# Refining an antibody Fv against a DUF721 domain-containing protein

The target is a DUF721 domain-containing protein: MALDFIINFDNQQSEIFTMSEDLHGKIFSTSTCWKSLKQLKRIRDYYTVNVVFNASNLAILITDLTQIMSQIENFTPELQRIIITLKQKNIKQLRVTGD

The starting heavy and light chains, each numbered sequentially: VH: QVQLVQSGAEVKKPGSSVKVSCKASGYTFNSHTMSWVRQAPGQGLEWIGGIVPLVDFTNYNAKFQGRVTITVDKSTTTAYMELSSLRSEDTAVYFCARNNFKYSSHAMDVWGQGTTVTVSS VL: DIQMTQSPSSLSASVGDRVTITCKASQSIDDDLAWYQQKPGKAPKFLIYAASNRASGVPDRFSGSGSGTDFTLTISSLQPEDFATYFCQQGYELPKTFGQGTKLEIK

Folding the sequences together gives this model.
């Protein structure tokens, strides 16, 4: 099971990738500062998440994810790949959905 | 202790560029966002942009679109802000400031001393 | 962009006075508000984060309150070193934006 990340670019192309359930669980554990990270919190509810990030929210989400990466030692390669993908230029929006 | 030390004052002509440096010490440089903020004489504060060094991710205020470049050198823990096509209204004090992720607002908890940039013919 | 509007633009007060400075956001920013103190020729100094929490080393005479769109900074008993300009700043979305400042002067 995985969260779906759906990127829509300014040129109307799209890209889809996933965040594994295991990585999601590490991010939203008691050992991270996730509660203070307001854009990241929006994807906390694994089974009911359906949220859209505009360019501004996405920039903050990337910053939030980077902070979490410094707090989790396992899954760093998966989280790095997600951040690299989200850093692409000309992203119009990101949708994250659990279903 | 955390310190941000900026490069010295600059006098520039219209149409030229300026590059201000900000040397960071006393903390884990890669794990904190560095912001650039300016203050024109007698005016308020204006956020220019920021960089997340760990992943080399930049964000700019659209007001400066096309004229600003923010970079880091991780090996020297130094951030840079370059502003091109300078105009007289770019005359200001330019600050670097660290964002600390332990605060919910991503507040700027440590500031450099400021770099005065004067643009005149 | 989220506009931050401070009131008053300036005020005069005496040592020992209680002063209140307000900051209004053009849309809800939850509690994502910081306050800074700036003295002439100096960089801003970090005072308050998340609307109501004092930064390390900030005297307890400084307090912040508010959420949503309306925020206040209160100095309960002014000291000589408190005469400065105060700025609010939202971190809720990009670009980060500041209030225009409130100058607190000696009466």
């Amino acid at each position: 099971m995985a969260l779906d990340f759906i990127i829509n670019f300014d040129n109307q192309q799209s890209e889809i990738f996933t965040m594994s359930e295991d990585l999601h669980g590490k991010i939203f554990s008691t050992s991270t500062c996730w509660k203070s990270l307001k854009q990241l919190k929006r994807i906390r509810d694994y089974y009911t998440v359906n949220v859209v990030f505009n360019a501004s929210n996405l920039a903050i989400l990337i910053t939030d994810l980077t902070q979490i990466m410094s707090q989790i030692e396992n899954f760093t390669p998966e989280l790095q790949r997600i951040i690299i993908t989200l850093k692409q230029k000309n992203i119009k929006q990101l949708r994250v959905t659990g279903d | 202790q955390v310190q941000l030390v900026q490069s010295g004052a600059e006098v520039k002509k219209p149409g030229s560029s300026v590059k201000v440096s900000c040397k960071a010490s006393g903390y884990t440089f890669n794990s904190h966002t560095m912001s650039w903020v300016r203050q024109a004489p007698g005016q308020g504060l204006e956020w220019i942009g920021g960089i997340v060094p760990l992943v080399d991710f930049t964000n700019y205020n659209a007001k400066f679109q096309g004229r600003v470049t923010i970079t880091v050198d991780k090996s020297t823990t130094t951030a840079y802000m370059e502003l091109s096509s300078l105009r007289s209204e770019d005359t200001a004090v330019y600050f670097c400031a660290r964002n600390n992720f332990k605060y919910s607002s991503h507040a700027m908890d440590v500031w450099g001393q400021g770099t005065t940039v004067t643009v005149s013919s | 962009d989220i506009q931050m509007t401070q009131s008053p633009s300036s005020l005069s007060a005496s040592v020992g006075d209680r002063v209140t400075i307000t900051c209004k956001a053009s849309q809800s920013i939850d509690d994502d508000l910081a306050w800074y103190q700036q003295k002439p020729g100096k960089a801003p100094k970090f005072l308050i984060y998340a609307a109501s929490n004092r930064a390390s080393g900030v005297p307890d005479r400084f307090s912040g309150s508010g959420s949503g769109t309306d925020f206040t900074l209160t100095i309960s008993s002014l000291q000589p070193e408190d005469f400065a300009t105060y700025f609010c700043q939202q971190g809720y979305e990009l670009p980060k934006t500041f209030g225009q400042g409130t100058k607190l002067e000696i009466k």

Nothing here is measured in a binding experiment; all structures and outcomes are computed predictions.

## Candidate 1

Replacing V with Y at heavy position 55, together with D to E at light position 30 and L to F at light position 94, makes predicted affinity fall sharply. In the starting design, which serves as the template, heavy V55 rests against target T66 and I83, and light L94 against target I60. The candidate has no reliable modelled pose. The larger rings may crowd these sites, but no single replacement can be blamed.

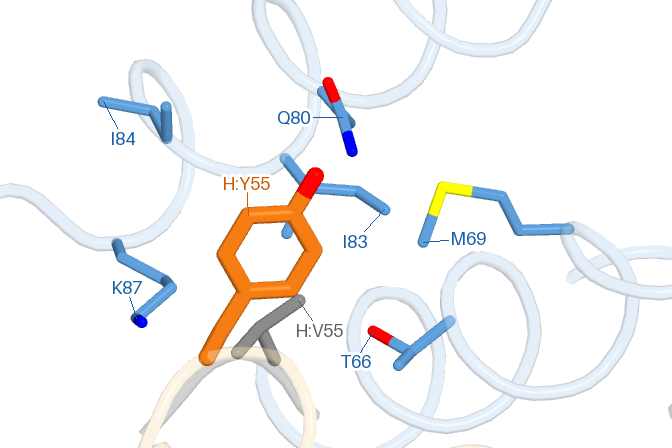
V to Y at heavy position 55 near target T66, I83 and K87, with the old side chain gray, the new one orange and target residues blue. Each close-up shows one of several predicted models, with close polar atoms joined by dashes; the text follows the consensus of the predictions, so the two can differ.

## Candidate 2

With F to R at heavy position 57, D to W at light position 31 and Y to M at light position 92, the antibody is far less likely to bind, by the model. Heavy F57 lies against target A59, I62 and K87, while light D31 forms a salt bridge with target K38. The new placement is uncertain, but putting a positive charge near K87 and removing a negative one near K38 could both hurt.

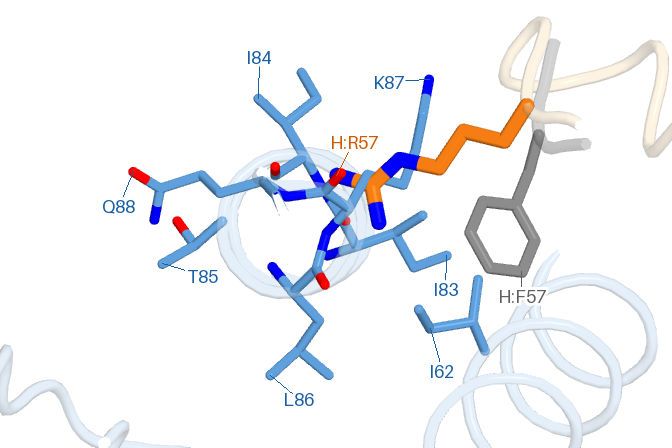
F to R at heavy position 57, overlaid on the template's pose beside target I62, I83 and K87.

## Candidate 3

S to D at heavy position 104 and D to G at light position 31 lower predicted affinity. Heavy D104 only grazes target S36 and K38. Light G31 trades the salt bridge to target K38 for a backbone hydrogen bond, suggesting that the added acid does not make up for the one removed.

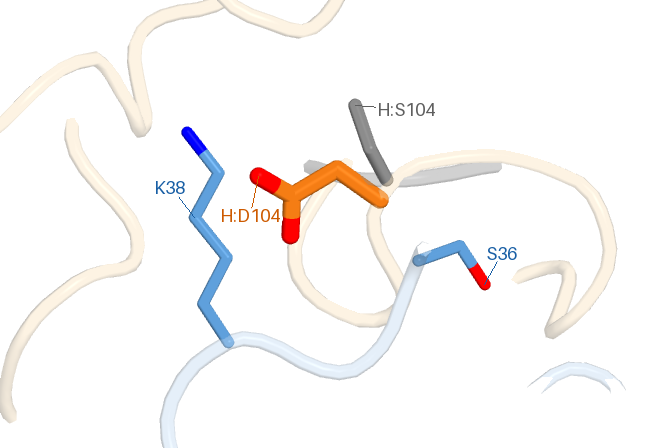
S to D at heavy position 104, with target S36 and K38.

## Candidate 4

On its own, F to M at heavy position 57 causes a large fall in predicted affinity. The model no longer settles on a pose. Methionine is hydrophobic too, so the surface formed by target A59, I62 and K87 probably needs the breadth and rigidity of the ring.

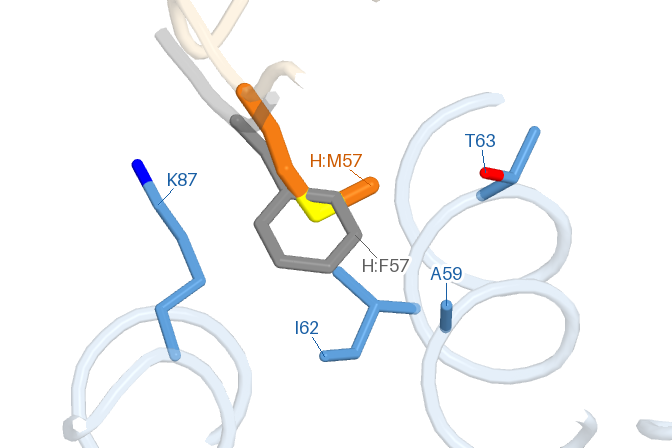
F to M at heavy position 57, beside target A59, I62 and K87.

## Candidate 5

The heavy chain takes V to W at position 55 and F to L at position 101, and predicted affinity falls. Heavy W55 hydrogen-bonds to target T66 and reaches M69, Q80 and I84, while heavy L101 stays against target Q67. However, heavy L54 loses its hold on target T66 and M69. The bulky tryptophan may gain its contacts at its neighbor's expense.

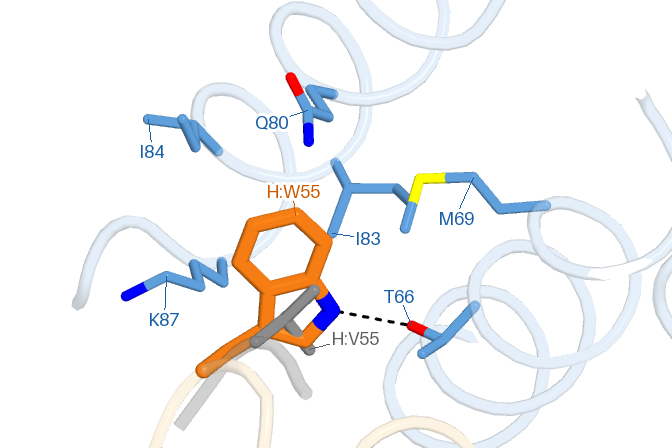
V to W at heavy position 55, among target T66, M69, Q80 and I84.

## Candidate 6

Pairing L to N at heavy position 54 with F to R at heavy position 57 leaves the antibody much less likely to bind, by the model. No dependable pose emerges. Both replacements put polar groups where the template uses hydrophobic ones, which plausibly disrupts packing against target M69 and I62.

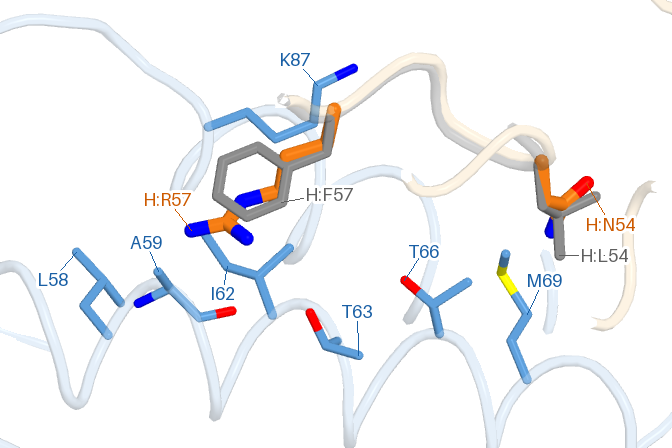
L to N at heavy position 54 and F to R at heavy position 57, superimposed on the template's pose near target I62, T66, M69 and K87.

## Candidate 7

This candidate combines S to N at heavy position 31, V to F at heavy position 55 and E to Q at light position 93. Predicted affinity falls. Heavy F55 keeps the valine's contacts and adds target M69 and Q80, light Q93 settles against target S56, and heavy N31 remains peripheral. These contacts do not explain the loss, although an aromatic residue at heavy 55 again accompanies a setback.

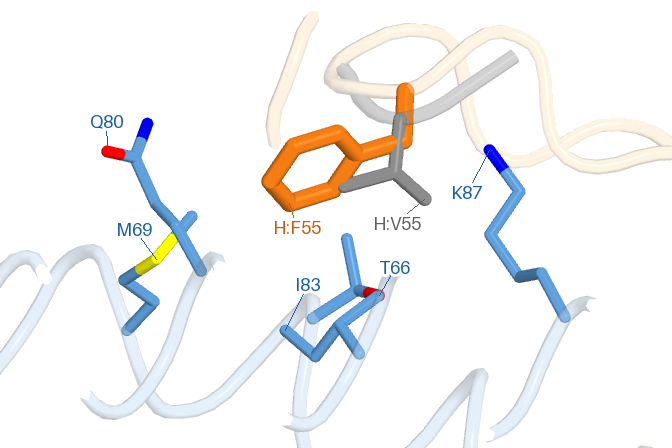
V to F at heavy position 55, with target T66, M69, Q80 and I83.

## Candidate 8

After T to G at heavy position 33 and F to L at heavy position 101, predicted affinity is essentially unchanged. Heavy G33 gives up a faint contact with target T63. Heavy L101 still leans on target Q67 and adds backbone hydrogen bonds to it and S36. Heavy H106 engages target T63 and D64, and light D30 pairs with target K41. The extra contacts bring no net benefit, so the template stays.

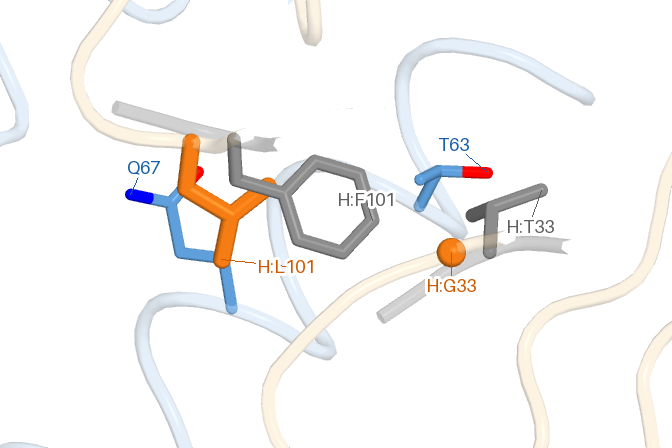
T to G at heavy position 33 and F to L at heavy position 101, near target T63 and Q67.

## Candidate 9

F to N at heavy position 101 and E to D at light position 93 send predicted affinity steeply down. In the template, heavy F101 covers target Q67, whereas light E93 only skims target S56 and I60. Losing the nonpolar cover seems the likelier cause, though the candidate lacks a trustworthy pose to support this.

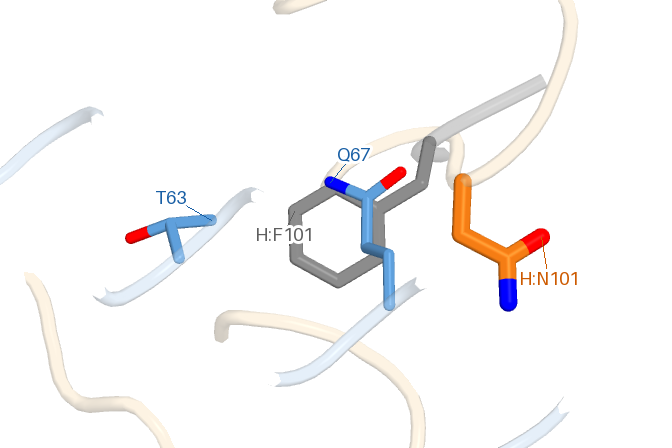
F to N at heavy position 101, beside target T63 and Q67.

## Candidate 10

With F to Y at heavy position 101 and D to Q at light position 32, the design is less likely to bind, by the model. Heavy Y101 remains against target Q67 and adds a backbone hydrogen bond to it. Light Q32 still touches target K38, but without a complementary charge. That may be the cost, since the contacts themselves show no loss.

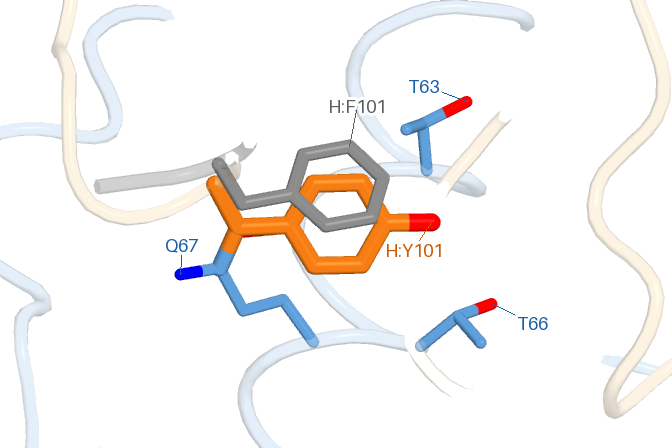
F to Y at heavy position 101, with target T63, T66 and Q67.

## Candidate 11

The replacements are F to L at heavy position 57, S to N at heavy position 104 and L to S at light position 94, and predicted affinity plunges. The complex cannot be placed with confidence. Removing the ring beside target I62 and the leucine beside target I60 probably weakens hydrophobic packing on both chains.

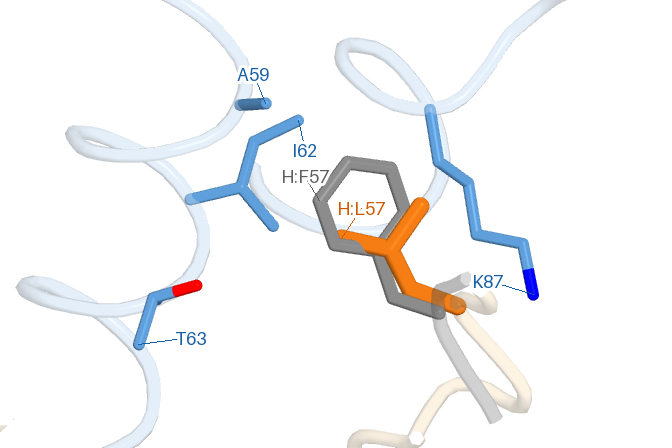
F to L at heavy position 57, near target A59, I62 and K87.

## Candidate 12

V to I at heavy position 55 comes with Y to D at light position 92, and predicted affinity rises. Heavy I55 preserves the packing against target T66 and I83 and the backbone hydrogen bond to K87. Light Y92 hardly met the target, but D92 forms a salt bridge with target K38, while light D31 loses its own. Heavy S105 gains hydrogen bonds to the target backbone at S36 and K38.

A snugger aliphatic fit, a better-placed charge or both could be responsible. This candidate becomes the template.

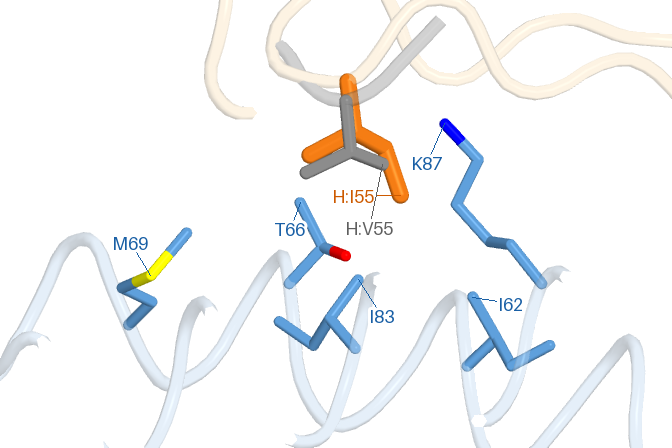
V to I at heavy position 55, among target T66, I83 and K87.

## Candidate 13

A lone replacement, F to P at heavy position 101, makes the antibody more likely to bind, by the model. In the current template, heavy F101 contacts target C33, Q67 and Q71 and makes a backbone hydrogen bond to S36. Proline keeps all but the Q71 contact. Heavy T33 gains a backbone hydrogen bond to target Q67, while heavy S105 loses its bond to target S36.

Proline restricts backbone motion and may hold the loop in a suitable shape. It is carried forward.

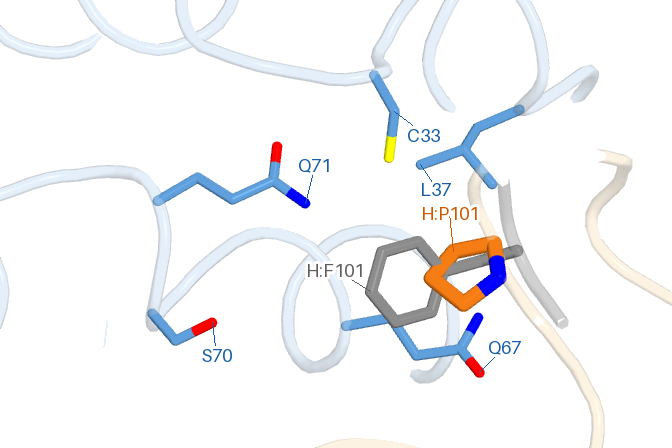
F to P at heavy position 101, with target C33, Q67 and Q71.

## Candidate 14

S to K at heavy position 104 and D to N at light position 92 produce a steep fall in predicted affinity. Light N92 offers target K38 a hydrogen bond in place of a salt bridge, and heavy K104 merely brushes target S36. Hydrogen bonds from heavy T33 and N99 to target Q67, and from heavy S105 to target D64, are also lost. Both replacements make the binder more positive, which likely suits the K38 region poorly.

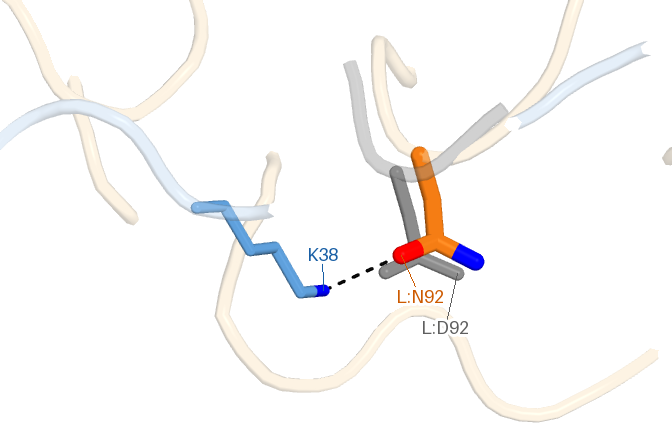
D to N at light position 92, beside target K38.

## Candidate 15

The heavy chain receives S to N at position 31, T to A at position 33 and K to E at position 102. Predicted affinity rises. Heavy N31 turns a glancing contact with target S70 into a hydrogen bond. Heavy A33 loses the threonine's side-chain bond to target Q67 but keeps the backbone one, and heavy E102 sits against target C33, which the lysine scarcely reached.

The credit cannot be divided, and heavy N31 also appears in the unsuccessful candidate 7. All three replacements enter the template.

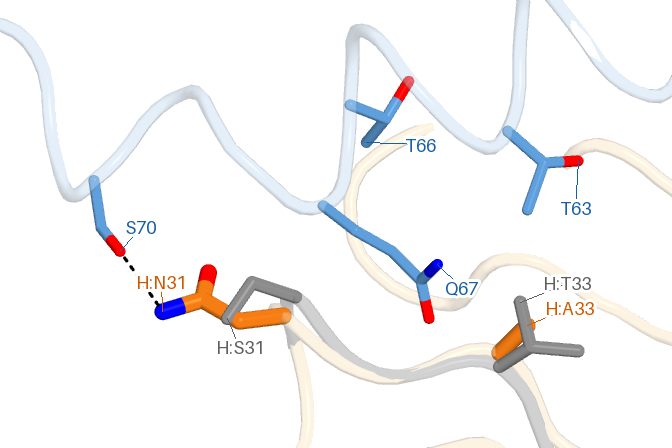
S to N at heavy position 31 and T to A at heavy position 33, near target Q67 and S70.

## Candidate 16

With A to S at position 33, V to S at position 52 and L to T at position 54, all in the heavy chain, the design is far less likely to bind, by the model. Heavy S33 adds a hydrogen bond to target Q67, but heavy S52 loses contact with target T63 and heavy T54 with target T66. The new bond apparently cannot repay the lost nonpolar packing.

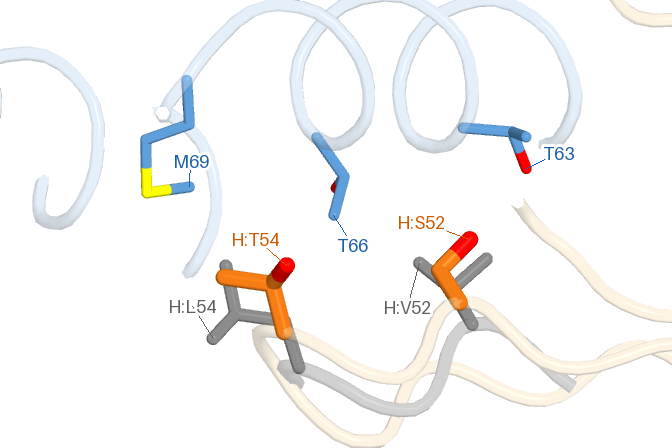
V to S at heavy position 52 and L to T at heavy position 54, with target T63, T66 and M69.

## Candidate 17

V to T at heavy position 52 and G to Y at light position 91 reduce predicted affinity. Heavy T52 exchanges packing against target T63 for a hydrogen bond, and light Y91, despite its size, only skims target I60. The salt bridge to target K38 shifts from light D92 to light D31, and heavy N99 loses its bond to target Q67. Either the added polarity or the added bulk could be at fault, and the template is retained.

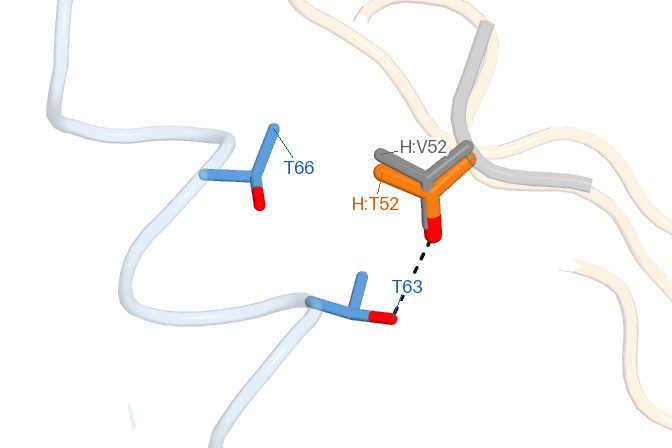
V to T at heavy position 52, beside target T63 and T66.

## The resulting design

Candidate 15 is the best overall, with predicted affinity far above the start. Its heavy chain carries N31, A33, I55, P101 and E102, and its light chain carries D92.

Its sequences are: VH: QVQLVQSGAEVKKPGSSVKVSCKASGYTFNNHAMSWVRQAPGQGLEWIGGIVPLIDFTNYNAKFQGRVTITVDKSTTTAYMELSSLRSEDTAVYFCARNNPEYSSHAMDVWGQGTTVTVSS VL: DIQMTQSPSSLSASVGDRVTITCKASQSIDDDLAWYQQKPGKAPKFLIYAASNRASGVPDRFSGSGSGTDFTLTISSLQPEDFATYFCQQGDELPKTFGQGTKLEIK

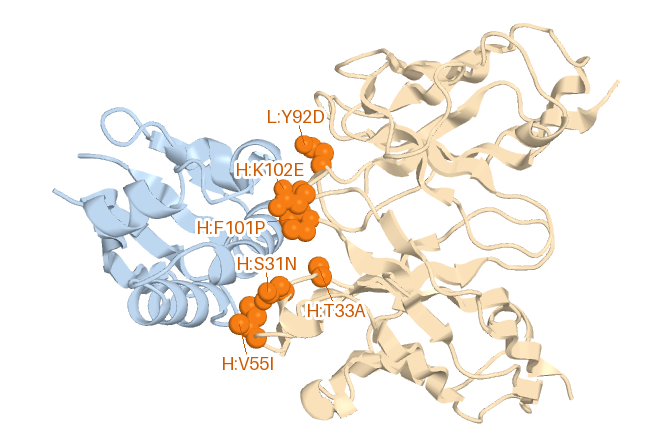
The final complex, with the target pale blue, the binder pale orange and side chains that differ from the start as orange spheres.

## What this target wants

The predictions favor a hydrophobic heavy-chain CDR2 against the target's helices. Heavy V52 and L54 cover target T63, T66 and M69, a branched aliphatic I55 meets target I83, and the ring of F57 lies on target A59, I62 and K87. Light L94 extends this packing to target I60.

Around target K38, they favor negative charge, supplied in the final model by light D30, D32 and D92. Near target C33 and Q67, they prefer proline at heavy 101, the only gain traced to a single replacement. Hydrogen bonds complete the site: heavy A33 (through the backbone) and N99 to target Q67, heavy N31 to target S70, and heavy S105 to target D64.

The clearest predicted liability is replacing heavy F57. Candidates with several replacements also argue against aromatic residues at heavy 55, polar ones at heavy 52, 54 or 101, and removing acids near target K38. Extra contacts alone do not reliably raise predicted affinity, so check what each replacement costs its neighbors.